Mutating a nanobody against a phage gp6-like head-tail connector protein

Target, the phage gp6-like head-tail connector protein from Lactobacillaceae: MEHDALFEEFKTHIEWEDSMDDSMLDRYLEMARQYVRNATGNETDQLVLMVAAILNDYRVPEKEMATALDSLTPFFIQEVYSNDTVNQSSEA

Starting nanobody, numbered sequentially along the chain: QVQLVESGGGLVQAGGSLRLSCTASGYTDRILGMAWYRQAPGKERELVAAILGRTYTNYADSVKGRFTISRDNTKNTVSLQMDSLKPEDTAVYYCNAAGFDEEGEPVEEFWGQGTQVTVSS

Structure prediction before any mutation:
């Protein structure tokens, strides 16, 4: 069973190396997909990768993921609502 | 419990610069992102800039290209570099954090006391 291209891009994004613990990478990516879809109505790859990287950087444990992701919503939702003519200019 | 302390506000001439700083203390292991909001008298508090993790940043359209948010990964400190300041940037600037506390509750209810920025013409 192969991981999809986004999983490989996630590993590149976090500069993953073979010596690193990869046991949570699938979970972080899956939770990020669900979160971004719920928050924005779409699975924008760049946002998914960024959310997954945040979970990975802070080593968010499985039982705390929902709470952690809920805490991010005000920062994403407000920007989404304020960009009613959204295009690629929403990056920093 | 998480505490947020803002600093760096003041009086500055239009076209000038200020650098705001916000430091989180207390239970900070799960602060996933930090943001700056501002509130002018008689107006609603508005998001100015946010940084989530190390690299994801959002800016209000009115400050893009003039303000830069950054985070010190080792200190739970976020900074807002404000360049090319205008009188309409005058407001109290508040820091807010995204994450959860030691009891697993969201920290979004924790705001700093605010720091005044006044831009004179």
């Amino acid at each position: 069973m192969e991981h999809d291209a986004l999983f490989e891009e996630f590993k590149t994004h976090i500069e993953w190396e073979d010596s690193m613990d990869d046991s949570m990478l699938d979970r972080y990516l899956e939770m990020a997909r669900q979160y971004v879809r719920n928050a924005t109505g779409n699975e924008t790859d760049q946002l998914v990768l960024m959310v997954a990287a945040i979970l990975n950087d802070y080593r968010v444990p499985e039982k705390e993921m929902a709470t952690a992701l809920d805490s991010l919503t005000p920062f994403f939702i407000q920007e989404v609502y304020s960009n009613d003519t959204v295009n690629q200019s929403s990056e920093a | 419990q998480v505490q947020l302390v803002e600093s760096g506000g003041g009086l500055v001439q239009a076209g000038g610069s200020l650098r705001l700083s916000c430091t989180a203390s207390g239970y900070t292991d799960r602060i996933l992102g930090m943001a700056w909001y501002r509130q002018a008298p008689g107006k609603e508090r508005e998001l100015v800039a946010a940084i989530l993790g190390r690299t994801y940043t959002n800016y209000a359209d009115s400050v893009k290209g003039r303000f830069t948010i950054s985070r010190d990964n080792t200190k739970n400190t976020v900074s807002l570099q404000m360049d090319s300041l205008k009188p309409e940037d005058t407001a109290v600037y508040y820091c807010n954090a995204a994450g959860f506390d030691e009891e697993g509750e969201p920290v979004e209810e924790f705001w700093g006391q605010g720091t005044q920025v006044t831009v004179s013409s």

Every structure and every effect on binding described here is a computer prediction, not a measurement.

Step 1. What happens with A50Y, in the binder's CDR2? Result: It is predicted to be beneficial and becomes the incumbent, the design to beat. Ala50 reaches only the target's Phe75, whereas Tyr50 also lies against Gln78 and hydrogen-bonds to Glu79. A ring with a polar tip seems to suit this partly aromatic, partly polar stretch of helix. Some neighboring contacts are given up, including a hydrogen bond from the binder's Asn58 to the backbone of target Phe75.

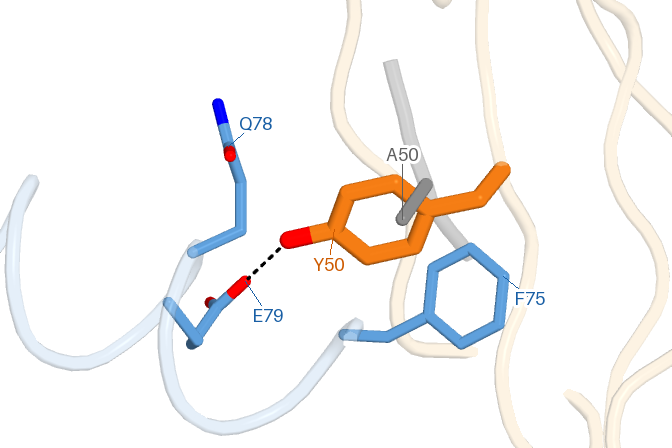
A50Y beside target Phe75, Gln78 and Glu79, with the old side chain in gray, the new one in orange and target residues in blue. Each close-up shows one of several predicted models, with close polar atoms joined by dashes; the description keeps to bonds found in a majority of the models.

Step 2. How does R30V/G99E, in CDR1 and CDR3, compare? Result: It ranks lower and is set aside. In the incumbent, Arg30 forms a salt bridge with the target's Glu64, and Gly99 just grazes target Ser71. Valine cannot keep that bridge, and glutamate adds bulk and negative charge near an acidic surface. Either could be responsible, and the variant cannot be placed reliably enough to show new contacts.

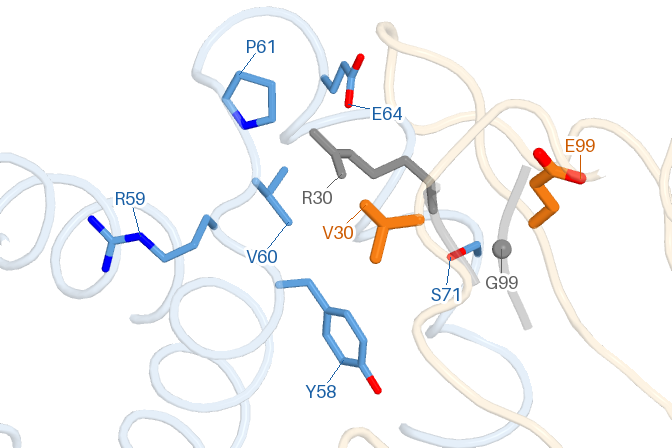
R30V/G99E overlaid on the incumbent's pose, near target Tyr58, Glu64 and Ser71.

Step 3. What comes of Y50F/Y56L, both in CDR2? Result: The model finds this variant much less likely to bind, and it is dropped. The binder's Tyr50 hydrogen-bonds to target Glu79, while its Tyr56 hydrogen-bonds to His13 and rests on Met50, Ala53 and Ile54. Both hydroxyls disappear, along with one ring, and no dependable pose remains. The tyrosines probably act as anchors, but their shares cannot be separated.

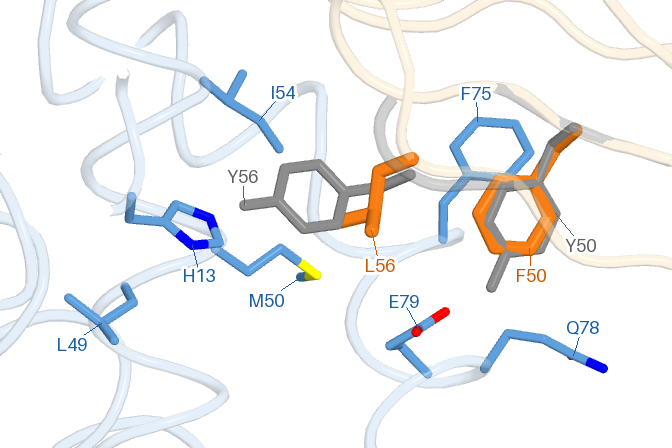
Y50F/Y56L overlaid on the incumbent's pose, with target His13, Met50, Ile54, Phe75 and Glu79.

Step 4. Does F100I, in CDR3, make a difference? Result: It is predicted to be neutral and is not kept. Ile100 covers the same target residues as Phe100, namely Glu64, Thr67 and Ala68, while minor contacts elsewhere come and go. This helical surface appears to accept an aliphatic side chain as readily as an aromatic one.

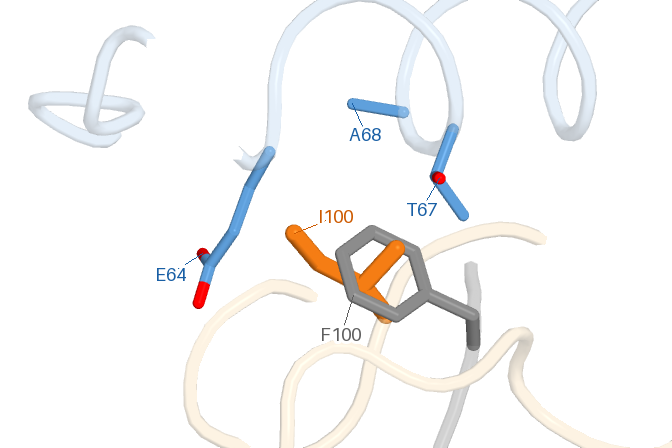
F100I against target Glu64, Thr67 and Ala68.

Step 5. Where does I31K/G53Q, in CDR1 and CDR2, rank? Result: It ranks far lower, so the incumbent stays. The binder's Ile31 brushes target Tyr58, and the backbone of its Gly53 hydrogen-bonds to that same tyrosine. The variant has no well-defined placement. A side chain at 53 might crowd the hydrogen bond, or a charge at 31 might unsettle CDR1.

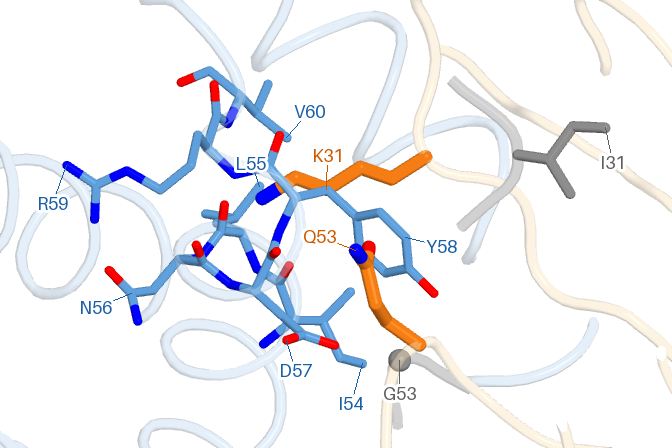
I31K/G53Q overlaid on the incumbent's pose, near target Ile54, Asp57 and Tyr58.

Step 6. What is the effect of L32Y, in CDR1? Result: The calculation strongly disfavors it, and Leu32 remains. The leucine sits in a hydrophobic patch formed by the target's Tyr58, Ala68 and Leu72. With tyrosine, the complex is too uncertain to read. The larger, stiffer ring may not fit the loop and its surroundings as they stand in this incumbent.

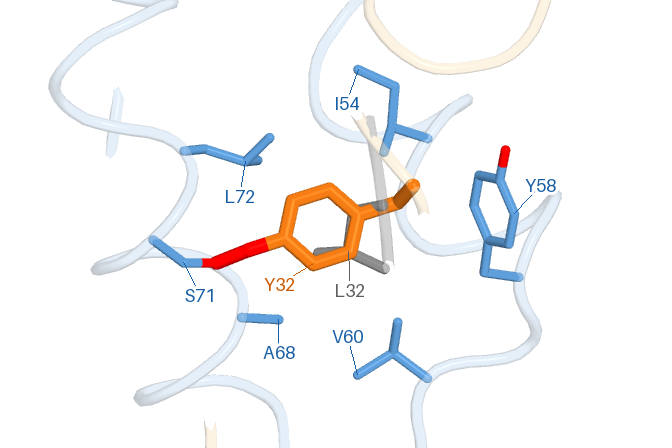
L32Y among target Ile54, Tyr58, Val60, Ala68 and Leu72.

Step 7. How does I31V, in CDR1, fare? Result: The variant is a poorer predicted binder and is discarded. Ile31 makes only glancing contact with the target's Tyr58, yet removing a single carbon leaves the binding position in doubt. The contacts do not explain this, though the larger side chain may help support the loop.

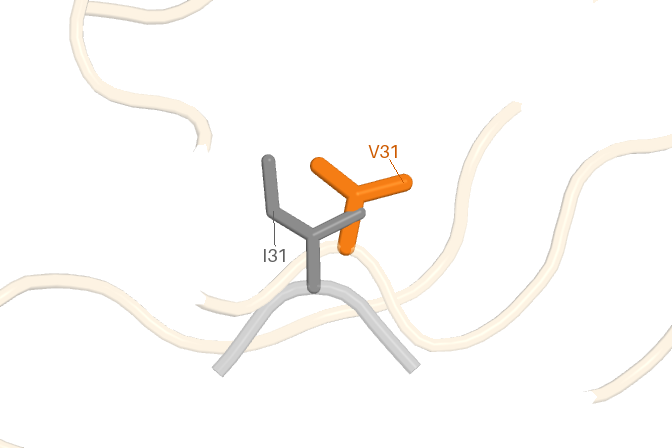
I31V, with no target residue near enough to be drawn.

Step 8. What follows from A35P/G99D, in CDR1 and CDR3? Result: The pair is predicted to be strongly deleterious and is not adopted. The binder's Ala35 lies against target Phe75, and its Gly99 skims Ser71. No trustworthy complex emerges. Proline could distort the backbone beneath Phe75, and aspartate could bring unwelcome charge and bulk, but neither is tested alone.

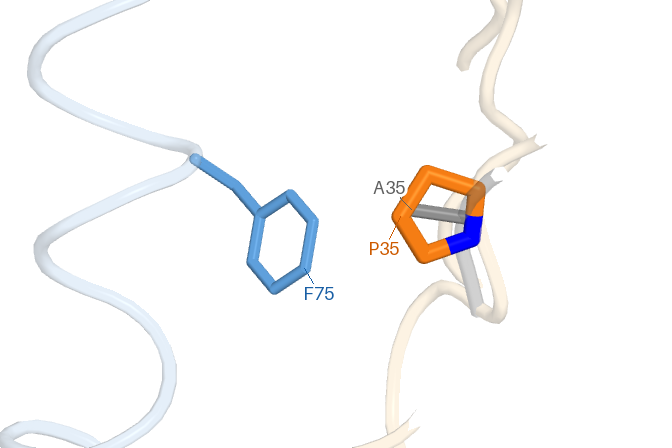
A35P beside target Phe75.

Step 9. What does the model make of L32I, in CDR1? Result: It judges the variant far less likely to bind, and the incumbent holds. Leu32 nestles against the target's Tyr58, Ala68 and Leu72, while the isoleucine version finds no convincing position. Since the two residues have equal size and similar hydrophobicity, shape is the likely issue: isoleucine branches closer to the backbone.

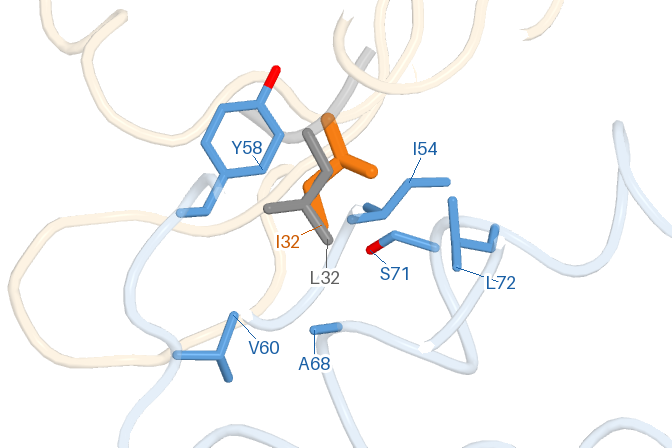
L32I among target Ile54, Tyr58, Ala68 and Leu72.

Step 10. How does G33A/F100I, in CDR1 and CDR3, perform? Result: It is a better predicted binder, and both mutations enter the incumbent. Gly33 has no consistent partner, but the methyl of Ala33 meets the target's Phe75. Ile100 retains the contacts with target Glu64, Thr67 and Ala68, and the binder's Leu32 now also reaches target Ile54. Because F100I alone is neutral in step 4, the gain probably comes from Ala33, which may fill a small gap and stiffen the loop.

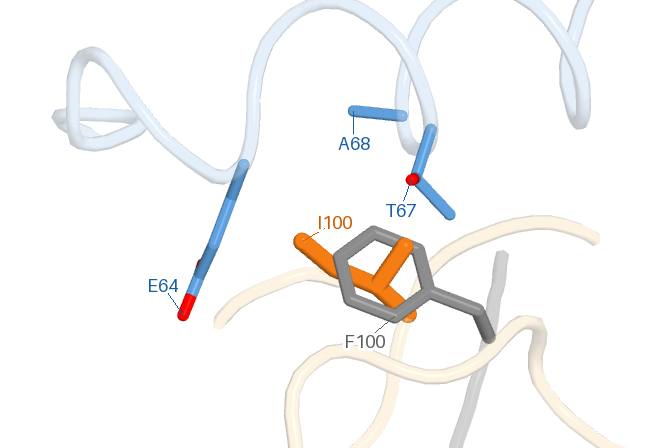
F100I next to target Glu64, Thr67 and Ala68.

Step 11. What happens with Y50R/P106L, in CDR2 and CDR3? Result: The pair is heavily disfavored by the calculation and goes no further. The binder's Tyr50 spans target Phe75, Gln78 and Glu79, hydrogen-bonding to both the side chain and backbone of Glu79, while its Pro106 rests on Thr67. Arginine could in principle pair with Glu79, but no reliable pose appears. Losing the tyrosine ring is a plausible cause, although P106L may contribute.

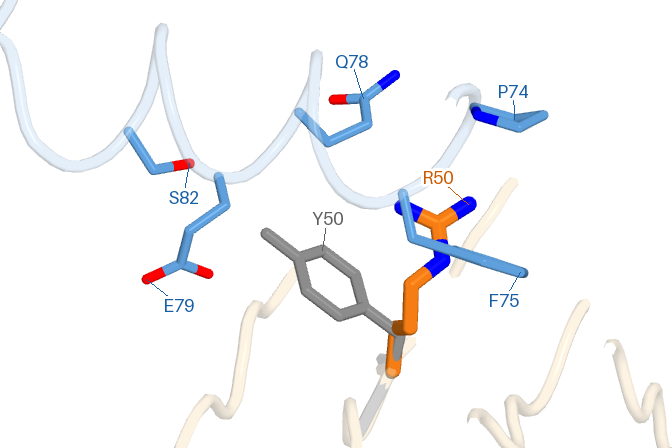
Y50R overlaid on the incumbent's pose, with target Phe75, Gln78 and Glu79.

Step 12. What does T55R, in CDR2, do? Result: The ranking is essentially unchanged, so Thr55 stays. The threonine has no lasting contact, whereas Arg55 forms a salt bridge with the target's Asp57. An exposed charge pair often gains little over contact with water, which may be why the bridge brings no predicted benefit.

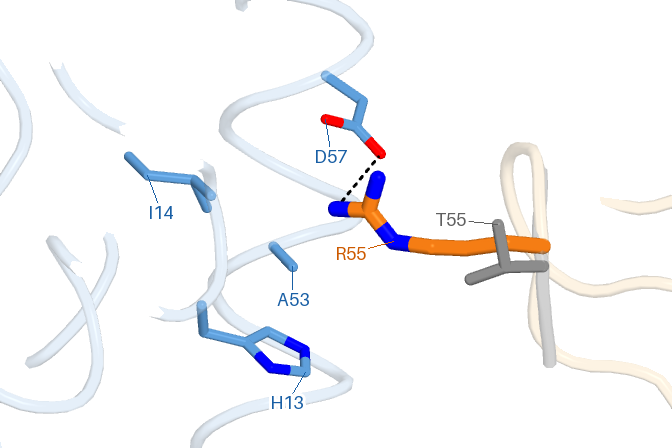
T55R near target His13, Ala53 and Asp57.

Step 13. How does D29V/I31L, both in CDR1, compare? Result: By the model, it is about as likely to bind as the incumbent, which is retained. Val29 loses the faint contact that Asp29 has with target Tyr58, and Leu31 grazes that tyrosine much as Ile31 does. The binder's Arg30 picks up contacts with target Tyr58 and Val60, to no net effect. Leucine at 31 preserves isoleucine's size, which may be why it is tolerated here.

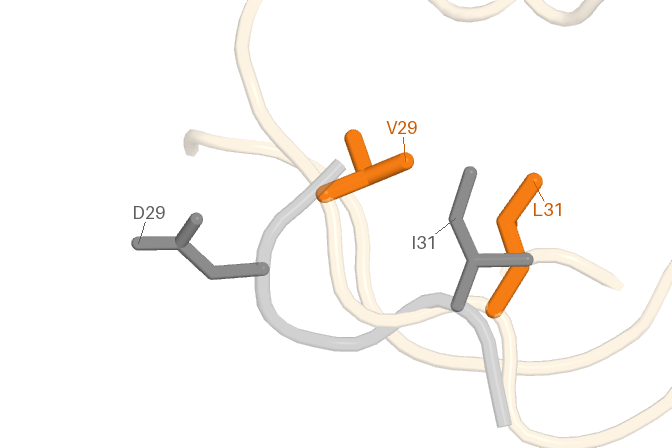
D29V/I31L, with no target residue within drawing range.

Step 14. What does L32Y, in CDR1, do in the present incumbent? Result: The calculation favors it, and it is carried forward. Tyr32 keeps the leucine's contacts with target Tyr58, Ala68 and Leu72, and trades Ile54 for Val60, which lies in a target loop. The same mutation ranks far lower in step 6, and the only sequence difference since then is G33A/F100I. Ala33 may reposition CDR1, or the smaller Ile100 may make room for the ring near target Ala68. Evidently the predicted value of a mutation depends on its neighbors.

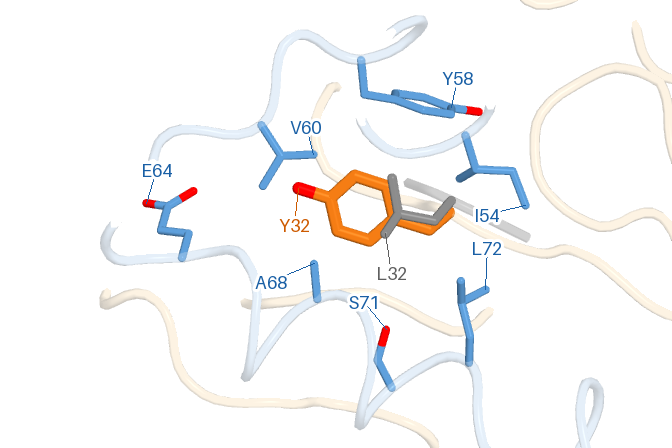
L32Y with target Ile54, Tyr58, Val60, Ala68 and Leu72.

Step 15. What is the effect of T55R, in CDR2, now that Tyr32 is present? Result: It is again predicted to be neutral and is left out. Unlike Thr55, Arg55 makes a salt bridge to the target's Asp57, but the binder's Arg54 loses its own bridge to that aspartate. One arginine appears simply to stand in for the other.

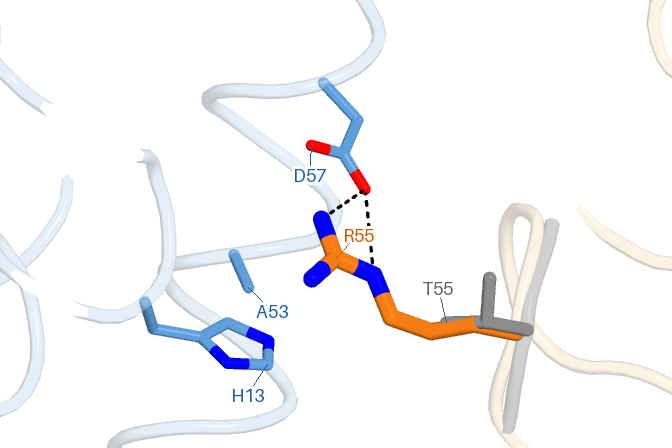
T55R beside target His13, Ala53 and Asp57.

Step 16. Where does I31L/G99L, in CDR1 and CDR3, rank? Result: It falls far below the incumbent and is set aside. The binder's Ile31 has a backbone hydrogen bond to target Tyr58, and its Gly99 lies just within reach of Ser71. The variant's placement is unresolved. As Leu31 is tolerated in step 13, suspicion falls on Leu99, which may lack room against the helix, although the background differs.

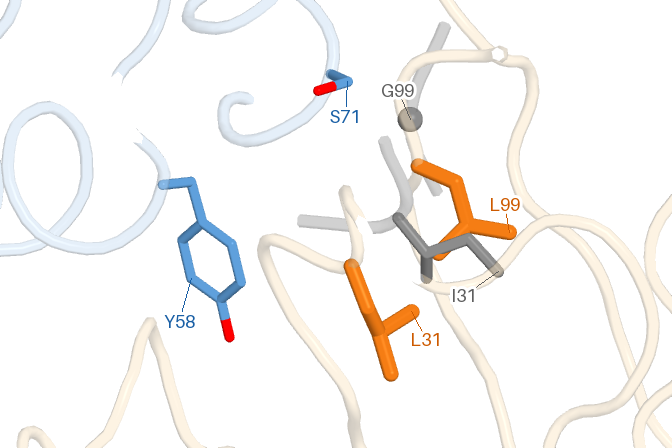
I31L/G99L with target Tyr58 and Ser71.

Step 17. Does E108G, in CDR3, matter? Result: The calculation has no real preference, and Glu108 is retained. The glutamate leans on the target's Ser71, and glycine gives up that contact. The contact may be worth little, or its loss may be offset by removing a negative charge near target Asp70.

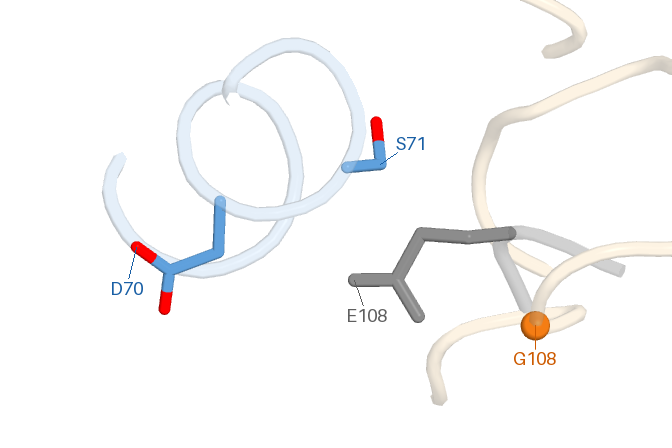
E108G near target Asp70 and Ser71.

Step 18. What comes of Y50I, in CDR2? Result: It is predicted to be deleterious, so Tyr50 stays. Ile50 still touches the target's Phe75 but loses Gln78 and Glu79, hydrogen bonds included. The binder's Asn58 and Asn96 gain contacts with target Glu79 and Phe75 respectively, without making up the difference. This single mutation suggests that hydrophobic bulk is not enough at 50, and that tyrosine's reach and hydroxyl count.

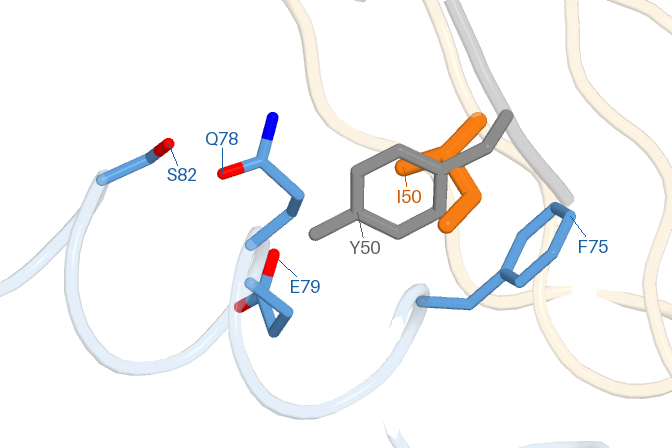
Y50I with target Phe75, Gln78, Glu79 and Ser82.

Step 19. How does P106R/E109N, both in CDR3, fare? Result: It ranks higher and becomes the incumbent. Arg106 touches target Thr67 more lightly than Pro106 does, and position 109 has no steady partner before or after. The new contacts arise elsewhere: the binder's Val107 settles on target Asp70 and Ser71, and its framework Leu47 reaches Phe75. Releasing the proline may reshape the loop, and both mutations make it less negative toward an acidic target, but neither can be credited alone.

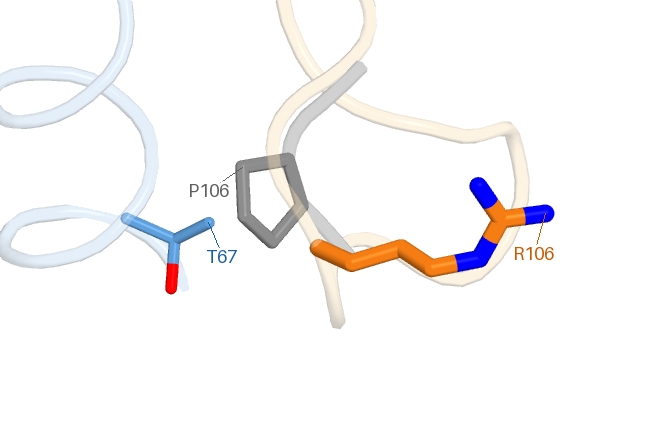
P106R beside target Thr67.

The best design overall carries L32Y/G33A/A50Y/F100I/P106R/E109N. It is a far better predicted binder than the starting nanobody, and its interface is modelled with confidence.

Final sequence: QVQLVESGGGLVQAGGSLRLSCTASGYTDRIYAMAWYRQAPGKERELVAYILGRTYTNYADSVKGRFTISRDNTKNTVSLQMDSLKPEDTAVYYCNAAGIDEEGERVENFWGQGTQVTVSS

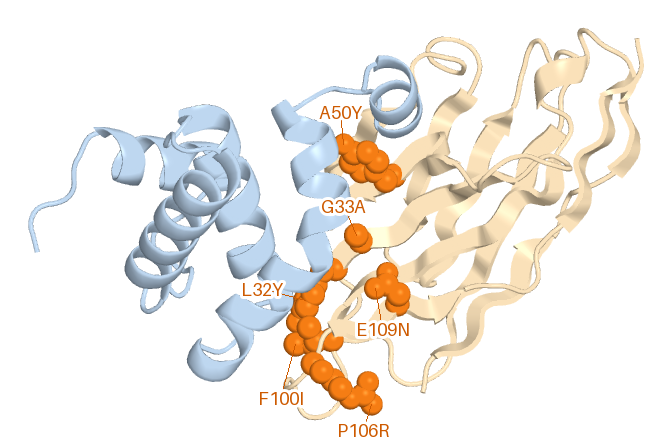
The whole final complex, with the target in pale blue, the binder in pale orange and side chains that differ from the start as orange spheres.

What does this target want from a binder? The predictions favor close packing on its helices, especially around Phe75. The binder surrounds that ring with small alanines at 33 and 35 and with the larger Tyr37, Leu47, Tyr50 and Leu52. At binder position 50, tyrosine is preferred, apparently because it both covers target Phe75 and hydrogen-bonds to Glu79. The binder's Tyr56 plays a similar double role at target Met50, Ile54 and His13.

The patch formed by target Tyr58, Val60, Ala68 and Leu72 takes a large, well-fitted side chain from binder position 32. Tyrosine is favored there with Ala33 and Ile100 in place, and leucine without them. Target Tyr58 also hydrogen-bonds to the binder's Arg71 and Ile31 backbone. Position 100 accepts isoleucine or phenylalanine against target Glu64 and Thr67. The binder's Arg30 and Arg54 pair with target Glu64 and Asp57, and a less acidic CDR3 with Arg106 and Asn109 is favored, whereas an extra arginine at 55 adds no predicted benefit.

The predictions argue against valine at binder position 31 and isoleucine at 32 or 50. They also suggest keeping glycine at 53 and 99 and avoiding proline at 35, with less certainty because those positions are only changed together with others.